A proline in an exposed loop, with glutamates close by on either side, marks this site on YggL, a 50S ribosome-binding protein from Achromobacter. The binder is a nanobody. Every structure here is computed, and each effect on binding comes from calculation rather than experiment.

Target sequence: MQLYAAAHKPPSHLLDFIAREVSVRTYRSIAPVNGRLRQLNRRQRKKLHVGEFQELHFEVRGSLVSGIDEDAFLDEFIAWIESCNLYFAGGFNEGEIGGIVLAGVGSPTEEQRQSVVRWFKERPEVAEVEAGNFQDSFYGYD

Starting nanobody: QVQLQESGGGLVQAGGSLRLSCAASGSITSSDIMGWYRQAPGKQREFVAISKLDNTSYAGSVKGRFTISRDNAKNTVYLQMNSLEPEDTAVYYCNVRKSFDQYWGQGTQVTVSA

In silico complex, binder last:
């Protein structure tokens, strides 16, 4: 995945996620670190980004027809996705646009994921689109 | 399989207009990409305009002068070319893209004299 920063000054966790996108994340800071399971309260779940405070993202990729103005296309996509309170971190590589989609607050919904897919499907510049399953933004497991 | 037949090319003076047509045989839906590319002598084939559903996209060099349209009932795509310039001289090719497959027409010559 080629790196392309979001067009806006994003929330700090989005910047941290973009910077870590090429790194493998682990559960080194939370359970089950040593095999003991503790019942977490709401404050602990929020701090650790688990349970109802889990933050997810999904990958999207689009094959582009050749010869289009890729910068103009990306600008239009960024403007549209940010109007939906979503953020894109990614770029172009050899006729493909690809990256991850994050919510400004919490996680994208399935409806939002389908809306992104639909946006790509309706664009004449896009021949094919694929969207990945939701993945954890903080813990990096499947 | 899709076969494409372009028509409407010819010789026109600078500032003039032409309308190209491309009729497709076979099964074409509004979600298939139909469009136009062109190739001038000694140059690579370049993108001109594409249409998918109710949306269009144009090369910067033709935006505002060319208009792509389609009649899905007739499986036909059109290119209205206005304010033609000598630099628009090329063979114009119709293209249809269905998922992983692309189909091309034989091309129609457009020549714009000064």
């Amino acid at each position: 995945m080629q790196l392309y920063a979001a067009a806006h000054k994003p929330p700090s966790h989005l910047l941290d996620f973009i910077a870590r996108e090429v790194s493998v994340r682990t559960y080194r800071s939370i359970a089950p670190v040593n095999g003991r399971l503790r019942q977490l309260n709401r404050r602990q779940r929020k701090k650790l980004h688990v349970g109802e405070f889990q933050e997810l993202h999904f990958e999207v990729r689009g094959s582009l027809v050749s010869g289009i103005d890729e910068d103009a296309f990306l600008d239009e996509f960024i403007a549209w996705i940010e109007s939906c309170n979503l953020y894109f971190a990614g770029g172009f590589n050899e006729g493909e646009i690809g990256g991850i989609v994050l919510a400004g607050v919490g996680s994208p919904t399935e409806e939002q994921r389908q809306s992104v897919v639909r946006w790509f499907k309706e664009r004449p510049e896009v021949a094919e689109v694929e969207a990945g399953n939701f993945q954890d933004s903080f813990y990096g497991y499947d | 399989q899709v076969q494409l037949q372009e028509s409407g090319g010819g010789l026109v003076q600078a500032g003039g207009s032409l309308r190209l047509s491309c009729a497709a045989s076979g099964s074409i839906t509004s979600s298939d990409i139909m469009g136009w590319y062109r190739q001038a002598p000694g140059k690579q084939r370049e993108f001109v305009a594409i249409s998918k559903l109710d949306n269009t996209s144009y090369a910067g060099s033709v935006k505002g002068r060319f208009t792509i349209s389609r009649d899905n009932a007739k499986n036909t795509v059109y290119l209205q070319m206005n304010s033609l310039e000598p630099e628009d001289t090329a063979v114009y090719y119709c293209n249809v893209r269905k998922s992983f497959d692309q189909y091309w027409g034989q091309g129609t010559q457009v020549t714009v004299s000064a």

Numbering runs sequentially along each chain, not by an antibody scheme. All mutations are in the nanobody, and each candidate is built from and compared with the current lead, initially the starting design.

In CDR2, Asn55 hydrogen-bonds to the target's Glu122 backbone and rests on its Pro124, while Ser57 hydrogen-bonds to its Glu125. What's the verdict on N55G with S57A?

Prediction: Very unfavourable, with no reliable binding pose. Both mutations remove hydrogen-bonding side chains, which probably loosens the hold on the target loop.

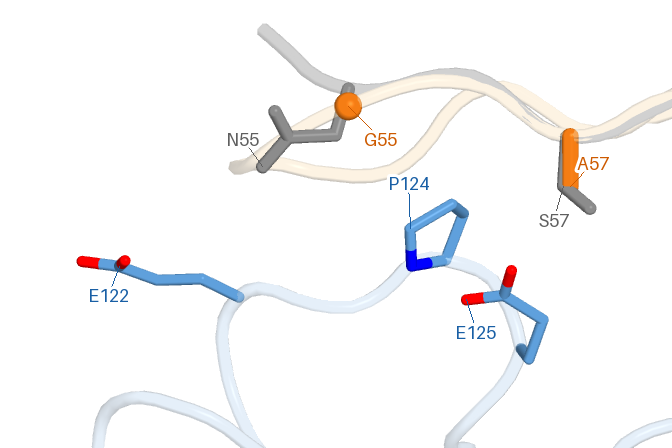
N55G and S57A overlaid on the lead's pose near target Glu122, Pro124 and Glu125, with old side chains gray, new ones orange and target residues blue. The close-ups each come from a single predicted structure, whose polar contacts are dashed; the description keeps to bonds found in a majority of the models.

Thr56 only grazes target Pro124, next to Ser57 and its bond to Glu125. Do T56I and S57M make this binder stickier?

Prediction: No, less sticky. Ile56 stays peripheral, Met57 lies against Glu125 without a hydrogen bond, and framework Phe47 loses contact with target Ile68. A greasy methionine may be a poor partner for a carboxylate.

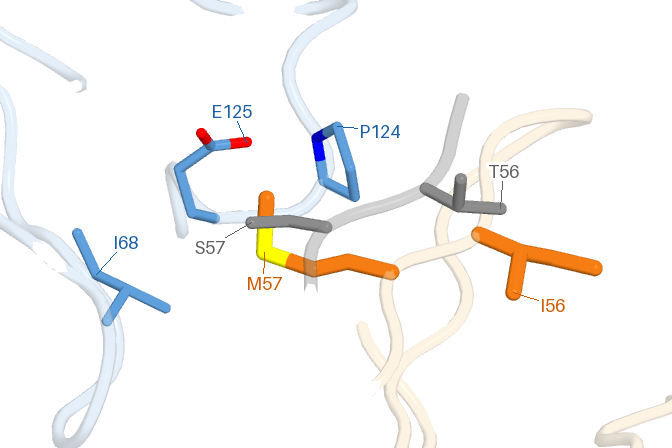
T56I and S57M with target Ile68, Pro124 and Glu125.

Ser51 skims target Pro124, whereas Lys52 packs against it and hydrogen-bonds to the target backbone at Lys121 and Val126. Should S51G with K52S be considered a downgrade?

Prediction: Yes, a large one, leaving no dependable pose. Serine is probably too short to reach the backbone carbonyls that lysine's amine can bridge, though the glycine may contribute.

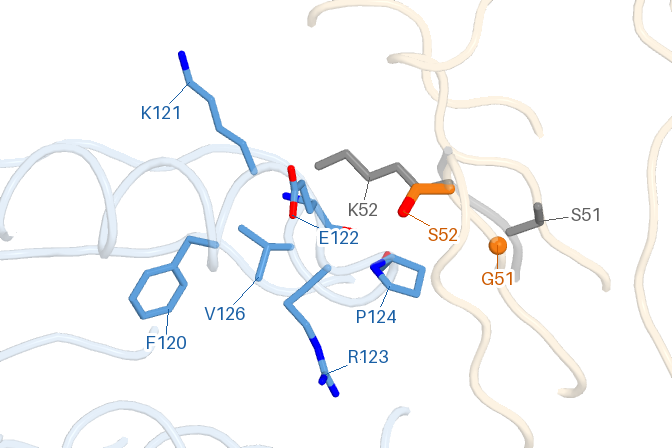
S51G and K52S superimposed on the lead's pose, beside target Lys121, Pro124 and Val126.

CDR2's Leu53 leans on target Glu122, and CDR3's Ser99 brushes target Glu128. Is the L53G, S99D candidate going to bind worse?

Prediction: Yes, far worse, and its placement is uncertain. Glycine offers no side chain to pack, and aspartate brings negative charge toward a glutamate; either could matter.

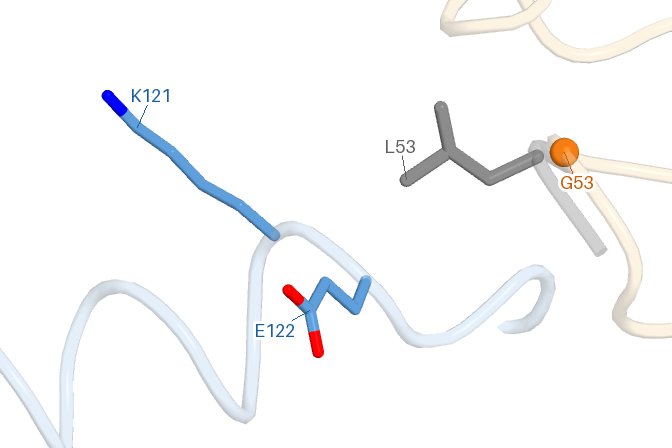
L53G near target Lys121 and Glu122.

Leu53 and Asn55 both engage target Glu122, by packing and by a backbone hydrogen bond respectively. Do L53N and N55D leave binding better or worse?

Prediction: Much worse, without a convincing pose. Aspartate keeps asparagine's shape but cannot donate to a carbonyl, a plausible cause alongside the loss of leucine's nonpolar surface.

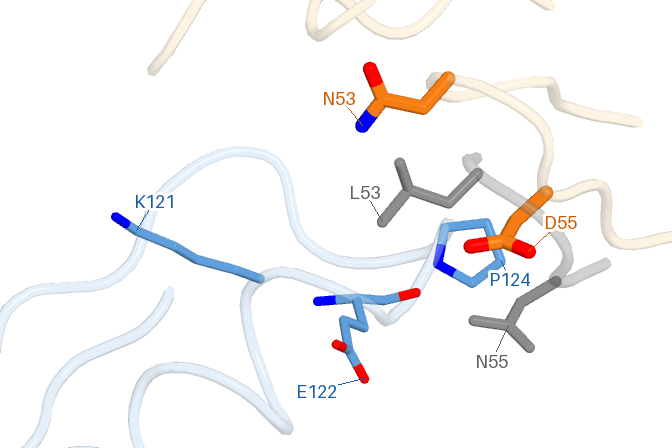
L53N and N55D with target Lys121, Glu122 and Pro124.

Ser51 lies at the fringe of target Pro124, and Ser57 bonds to target Glu125. What's the verdict on S51R plus S57G?

Prediction: Strongly unfavourable; no trustworthy complex emerges. Arginine may crowd the base of CDR2, while glycine gives up the side-chain contact with Glu125.

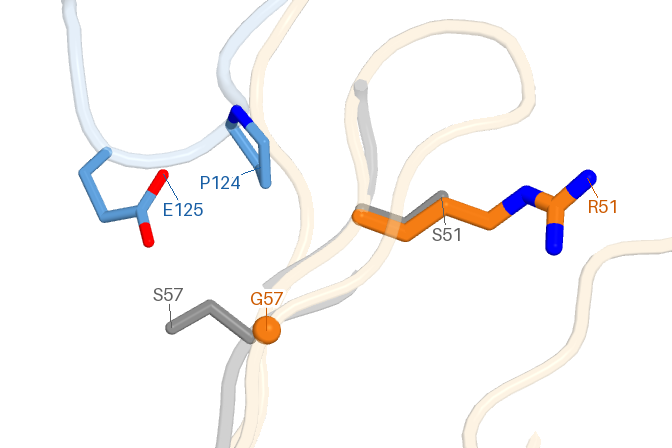
S51R and S57G near target Pro124 and Glu125.

Ile33 in CDR1 packs against target Ala127, and Ser99 sits at the edge of target Glu128. Do I33V and S99E make the nanobody stickier?

Prediction: No, far less sticky, with no settled pose. Valine removes just one methylene, so repulsion between the new glutamate and Glu128 is a possible cause, though the pair cannot establish it.

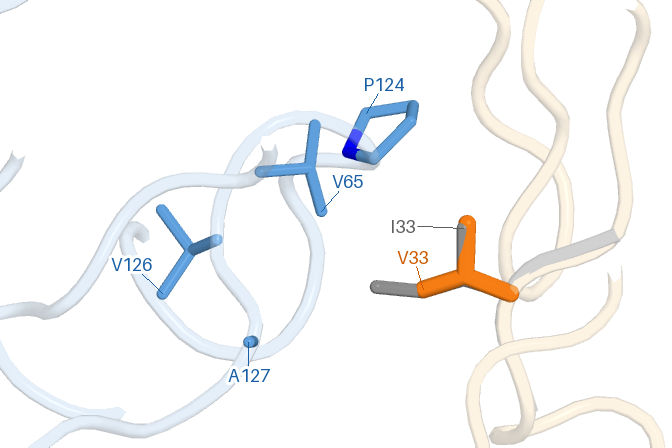
I33V among target Val65, Pro124, Val126 and Ala127.

Along the same target strand, Ile33 meets Ala127 and CDR3's Phe100 lies against Glu128. Would I33L with F100R count as a downgrade?

Prediction: Yes, a severe one, with no credible pose. Arginine would seem to suit a glutamate, so charge does not explain this; the shape of either new side chain may fit badly.

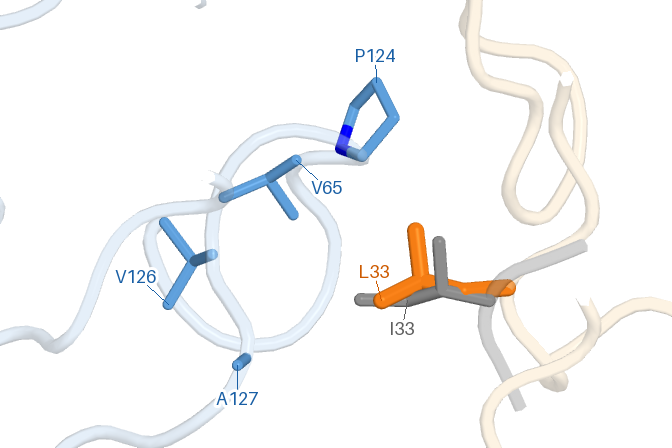
I33L among target Val65, Pro124, Val126 and Ala127.

Ser57 hydrogen-bonds to target Glu125, and Phe100 packs on target Glu128. Is the S57H, F100K candidate going to bind worse?

Prediction: No, better, and it becomes the current lead. His57 gives up the hydrogen bond but covers both Pro124 and Glu125. Lys100 keeps the Glu128 contact, and Lys52 gains a bond to the target's Arg123 backbone. A polar ring on the proline and a flexible cation near the acid could both help.

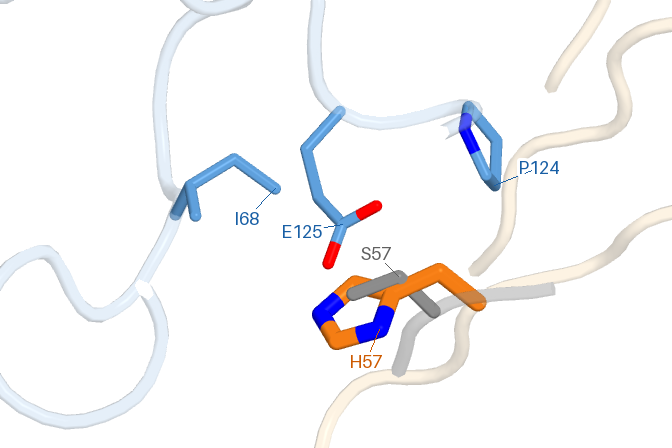
S57H with target Ile68, Pro124 and Glu125.

Ser51 still has little contact with target Pro124, and Leu53 rests on target Glu122. Is binding better or worse with S51D and L53H?

Prediction: Far worse, and the pose is unreliable. Aspartate adds charge near an acidic loop, and histidine may not reproduce leucine's packing.

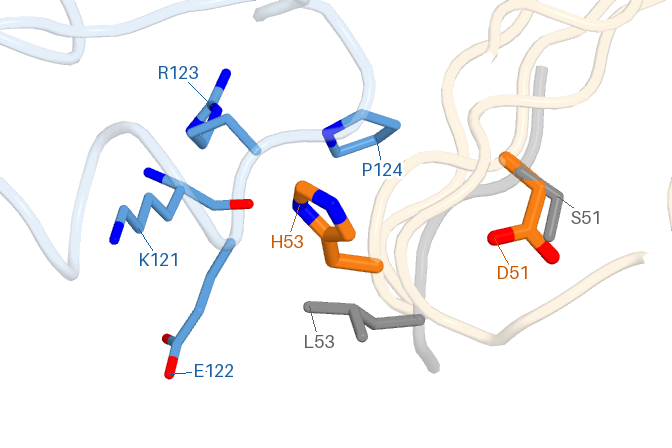
S51D and L53H overlaid on the lead's pose, near target Glu122 and Pro124.

In the current lead, Ile33 touches target Val65 and Ala127, while Ile50 in CDR2 packs on target Pro124. What's the verdict on I33V with I50S?

Prediction: Favourable: binding improves, and both mutations carry forward. Val33 keeps only the Val65 contact, and Ser50 hydrogen-bonds to the Pro124 backbone. Lys52 loses its Arg123 bond but packs on target Lys121, and Arg97 bonds to the target's Leu64 backbone. Smaller side chains may let the surfaces settle together. Valine's acceptance here also casts suspicion on S99E in the earlier pairing.

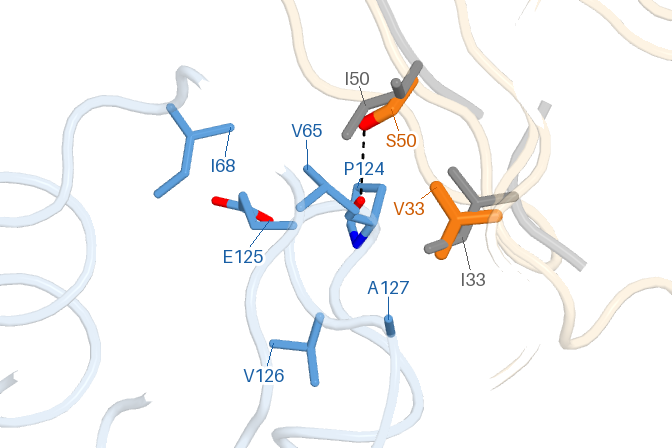
I33V and I50S with target Val65, Pro124 and Ala127.

Besides that Leu64 bond, CDR3's Arg97 packs on target Val65 and Ala127, and Ser99 now hydrogen-bonds to target Glu128. Do R97N and S99K make the binder stickier?

Prediction: Yes, stickier, giving a new lead. Both hydrogen bonds go, but Asn97 retains the packing and Lys99 lies against Glu128. Lys100 reaches target Ser63, and Gln102 bonds to target Ser66. The gain may come from CDR3 seating more fully along the target.

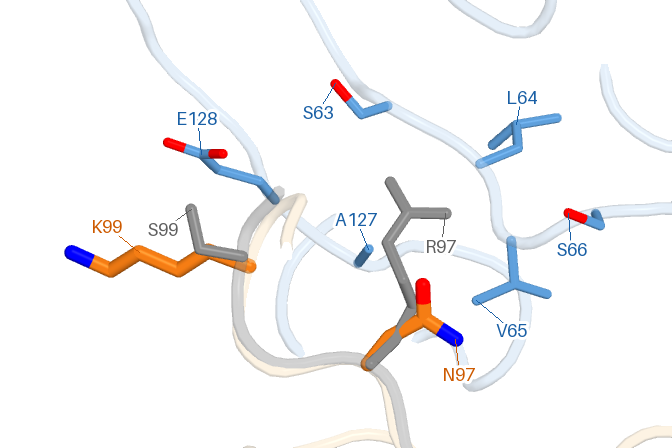
R97N and S99K with target Leu64, Val65, Ala127 and Glu128.

Ser50 bonds to the target's Pro124 backbone; Lys100 touches target Ser63 and Glu128 and forms a salt bridge with target Glu96. Is S50D with K100R a downgrade?

Prediction: Yes, a steep one, with no well-defined pose. Aspartate lacks serine's donor hydroxyl, and arginine, though still positive, has a broader tip that may not fit.

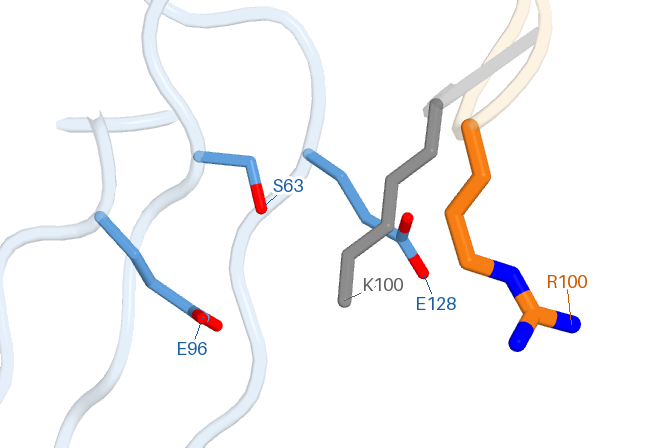
K100R placed on the lead's pose, with target Ser63, Glu96 and Glu128.

Lys99 packs against target Glu128, and Gln102 hydrogen-bonds to target Ser66. Is the K99D, Q102E candidate going to bind worse?

Prediction: No, about equally, so the lead stands. Glu102 preserves the Ser66 bond, Asp99 just skirts target Ala127 and Glu128, and Lys100 loses its Ser63 contact. An acid at 99 is thus tolerated in this background, so charge repulsion alone is a doubtful explanation for the earlier losses involving this position.

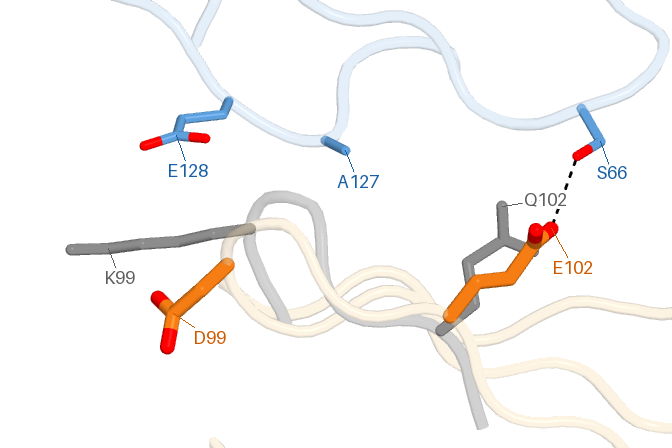
K99D and Q102E with target Ser66, Ala127 and Glu128.

Ser50 and Asn55 both touch target Pro124, bonding to the target backbone there and at Glu122 respectively. Do S50D and N55Q leave binding better or worse?

Prediction: Much worse; the nanobody finds no convincing placement. Aspartate again removes the hydroxyl, and glutamine's extra carbon may push its amide out of register.

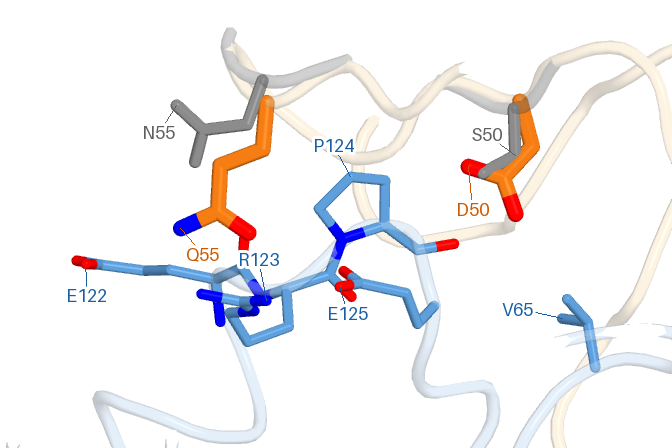
S50D and N55Q superimposed on the lead's pose, near target Glu122, Pro124 and Glu125.

Lys52 bonds to the target backbone at Lys121 and Val126 and packs along Lys121, Arg123 and Pro124, while Thr56 hardly meets the proline. What's the verdict on K52I with T56E?

Prediction: Heavily unfavourable, with no reliable pose. Isoleucine's side chain cannot hydrogen-bond, which seems the likelier cause, although the added acid may also hurt.

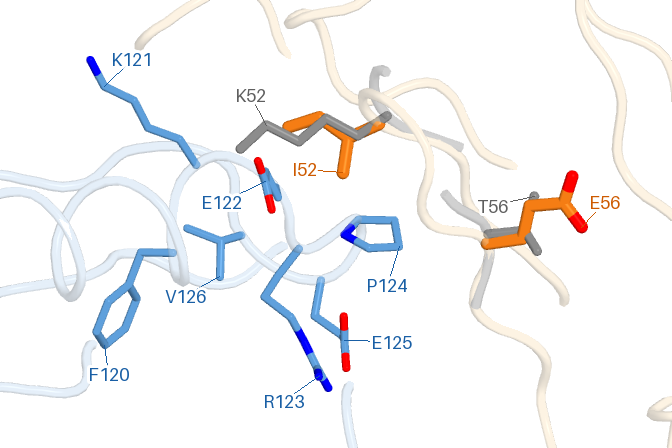
K52I and T56E overlaid on the lead's pose, with target Lys121, Arg123, Pro124 and Val126.

Asn55 holds the target's Glu122 backbone, and Asn97 rests on target Val65 and Ala127. Do N55V and N97L make the binder stickier?

Prediction: No, much less sticky, and the pose is in doubt. Leucine looks suited to those nonpolar neighbours, so suspicion falls on the lost Asn55 bond, without being confirmed.

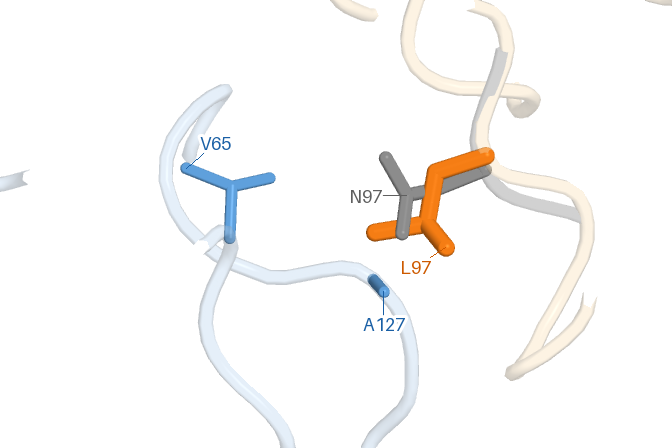
N97L beside target Val65 and Ala127.

Ser51 and Thr56 each make only glancing contact with target Pro124. Should S51G with T56Y be considered a downgrade?

Prediction: Yes, a downgrade. Both new residues remain marginal, so the contacts do not explain it. A pose survives with Gly51, however, which points toward K52S as the larger problem in their earlier pairing.

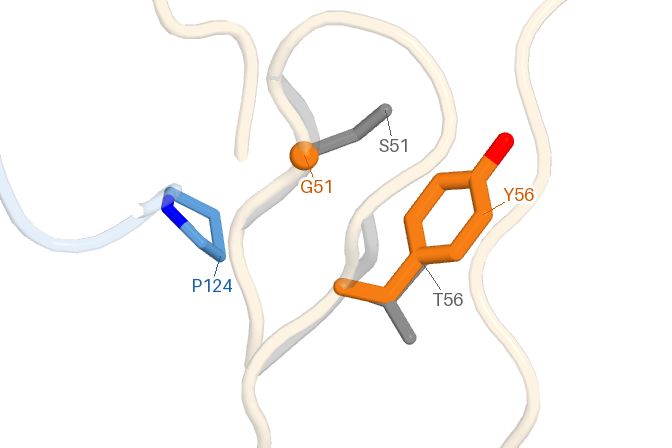
S51G and T56Y near target Pro124.

The best design overall carries I33V, I50S, S57H, R97N, S99K and F100K. It is predicted to bind far better than the starting nanobody, with a confidently modelled interface.

Final nanobody: QVQLQESGGGLVQAGGSLRLSCAASGSITSSDVMGWYRQAPGKQREFVASSKLDNTHYAGSVKGRFTISRDNAKNTVYLQMNSLEPEDTAVYYCNVNKKKDQYWGQGTQVTVSA

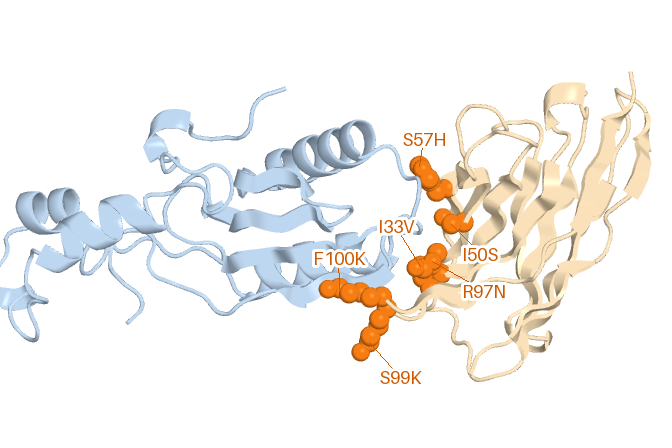
The final complex, with the target pale blue, the binder pale orange and side chains that differ from the start as orange spheres.

What does this target want from a binder? The predictions favor a CDR2 that surrounds target Pro124 and hydrogen-bonds to the backbone nearby, using small Ser50, long Lys52 and the short amide of Asn55. Nonpolar Leu53 rests on target Glu122, and the His57 ring covers Pro124 and Glu125.

Alongside, they favor compact Val33 and Asn97 against target Val65, and lysine at 100 to pair with target Glu96 while touching Glu128. Positions 99 and 102 appear more forgiving, with either glutamine or glutamate at 102 bonding to target Ser66. Framework Tyr37 and Phe47, never mutated, supply aromatic contacts with the target's Ser66 to Ile68 stretch.

They argue against replacing Lys52, Leu53 or Asn55, against aspartate at 50 or arginine at 100, and against altering the peripheral Ser51 and Thr56. Because every candidate carries two mutations, these preferences for individual residues remain inferences.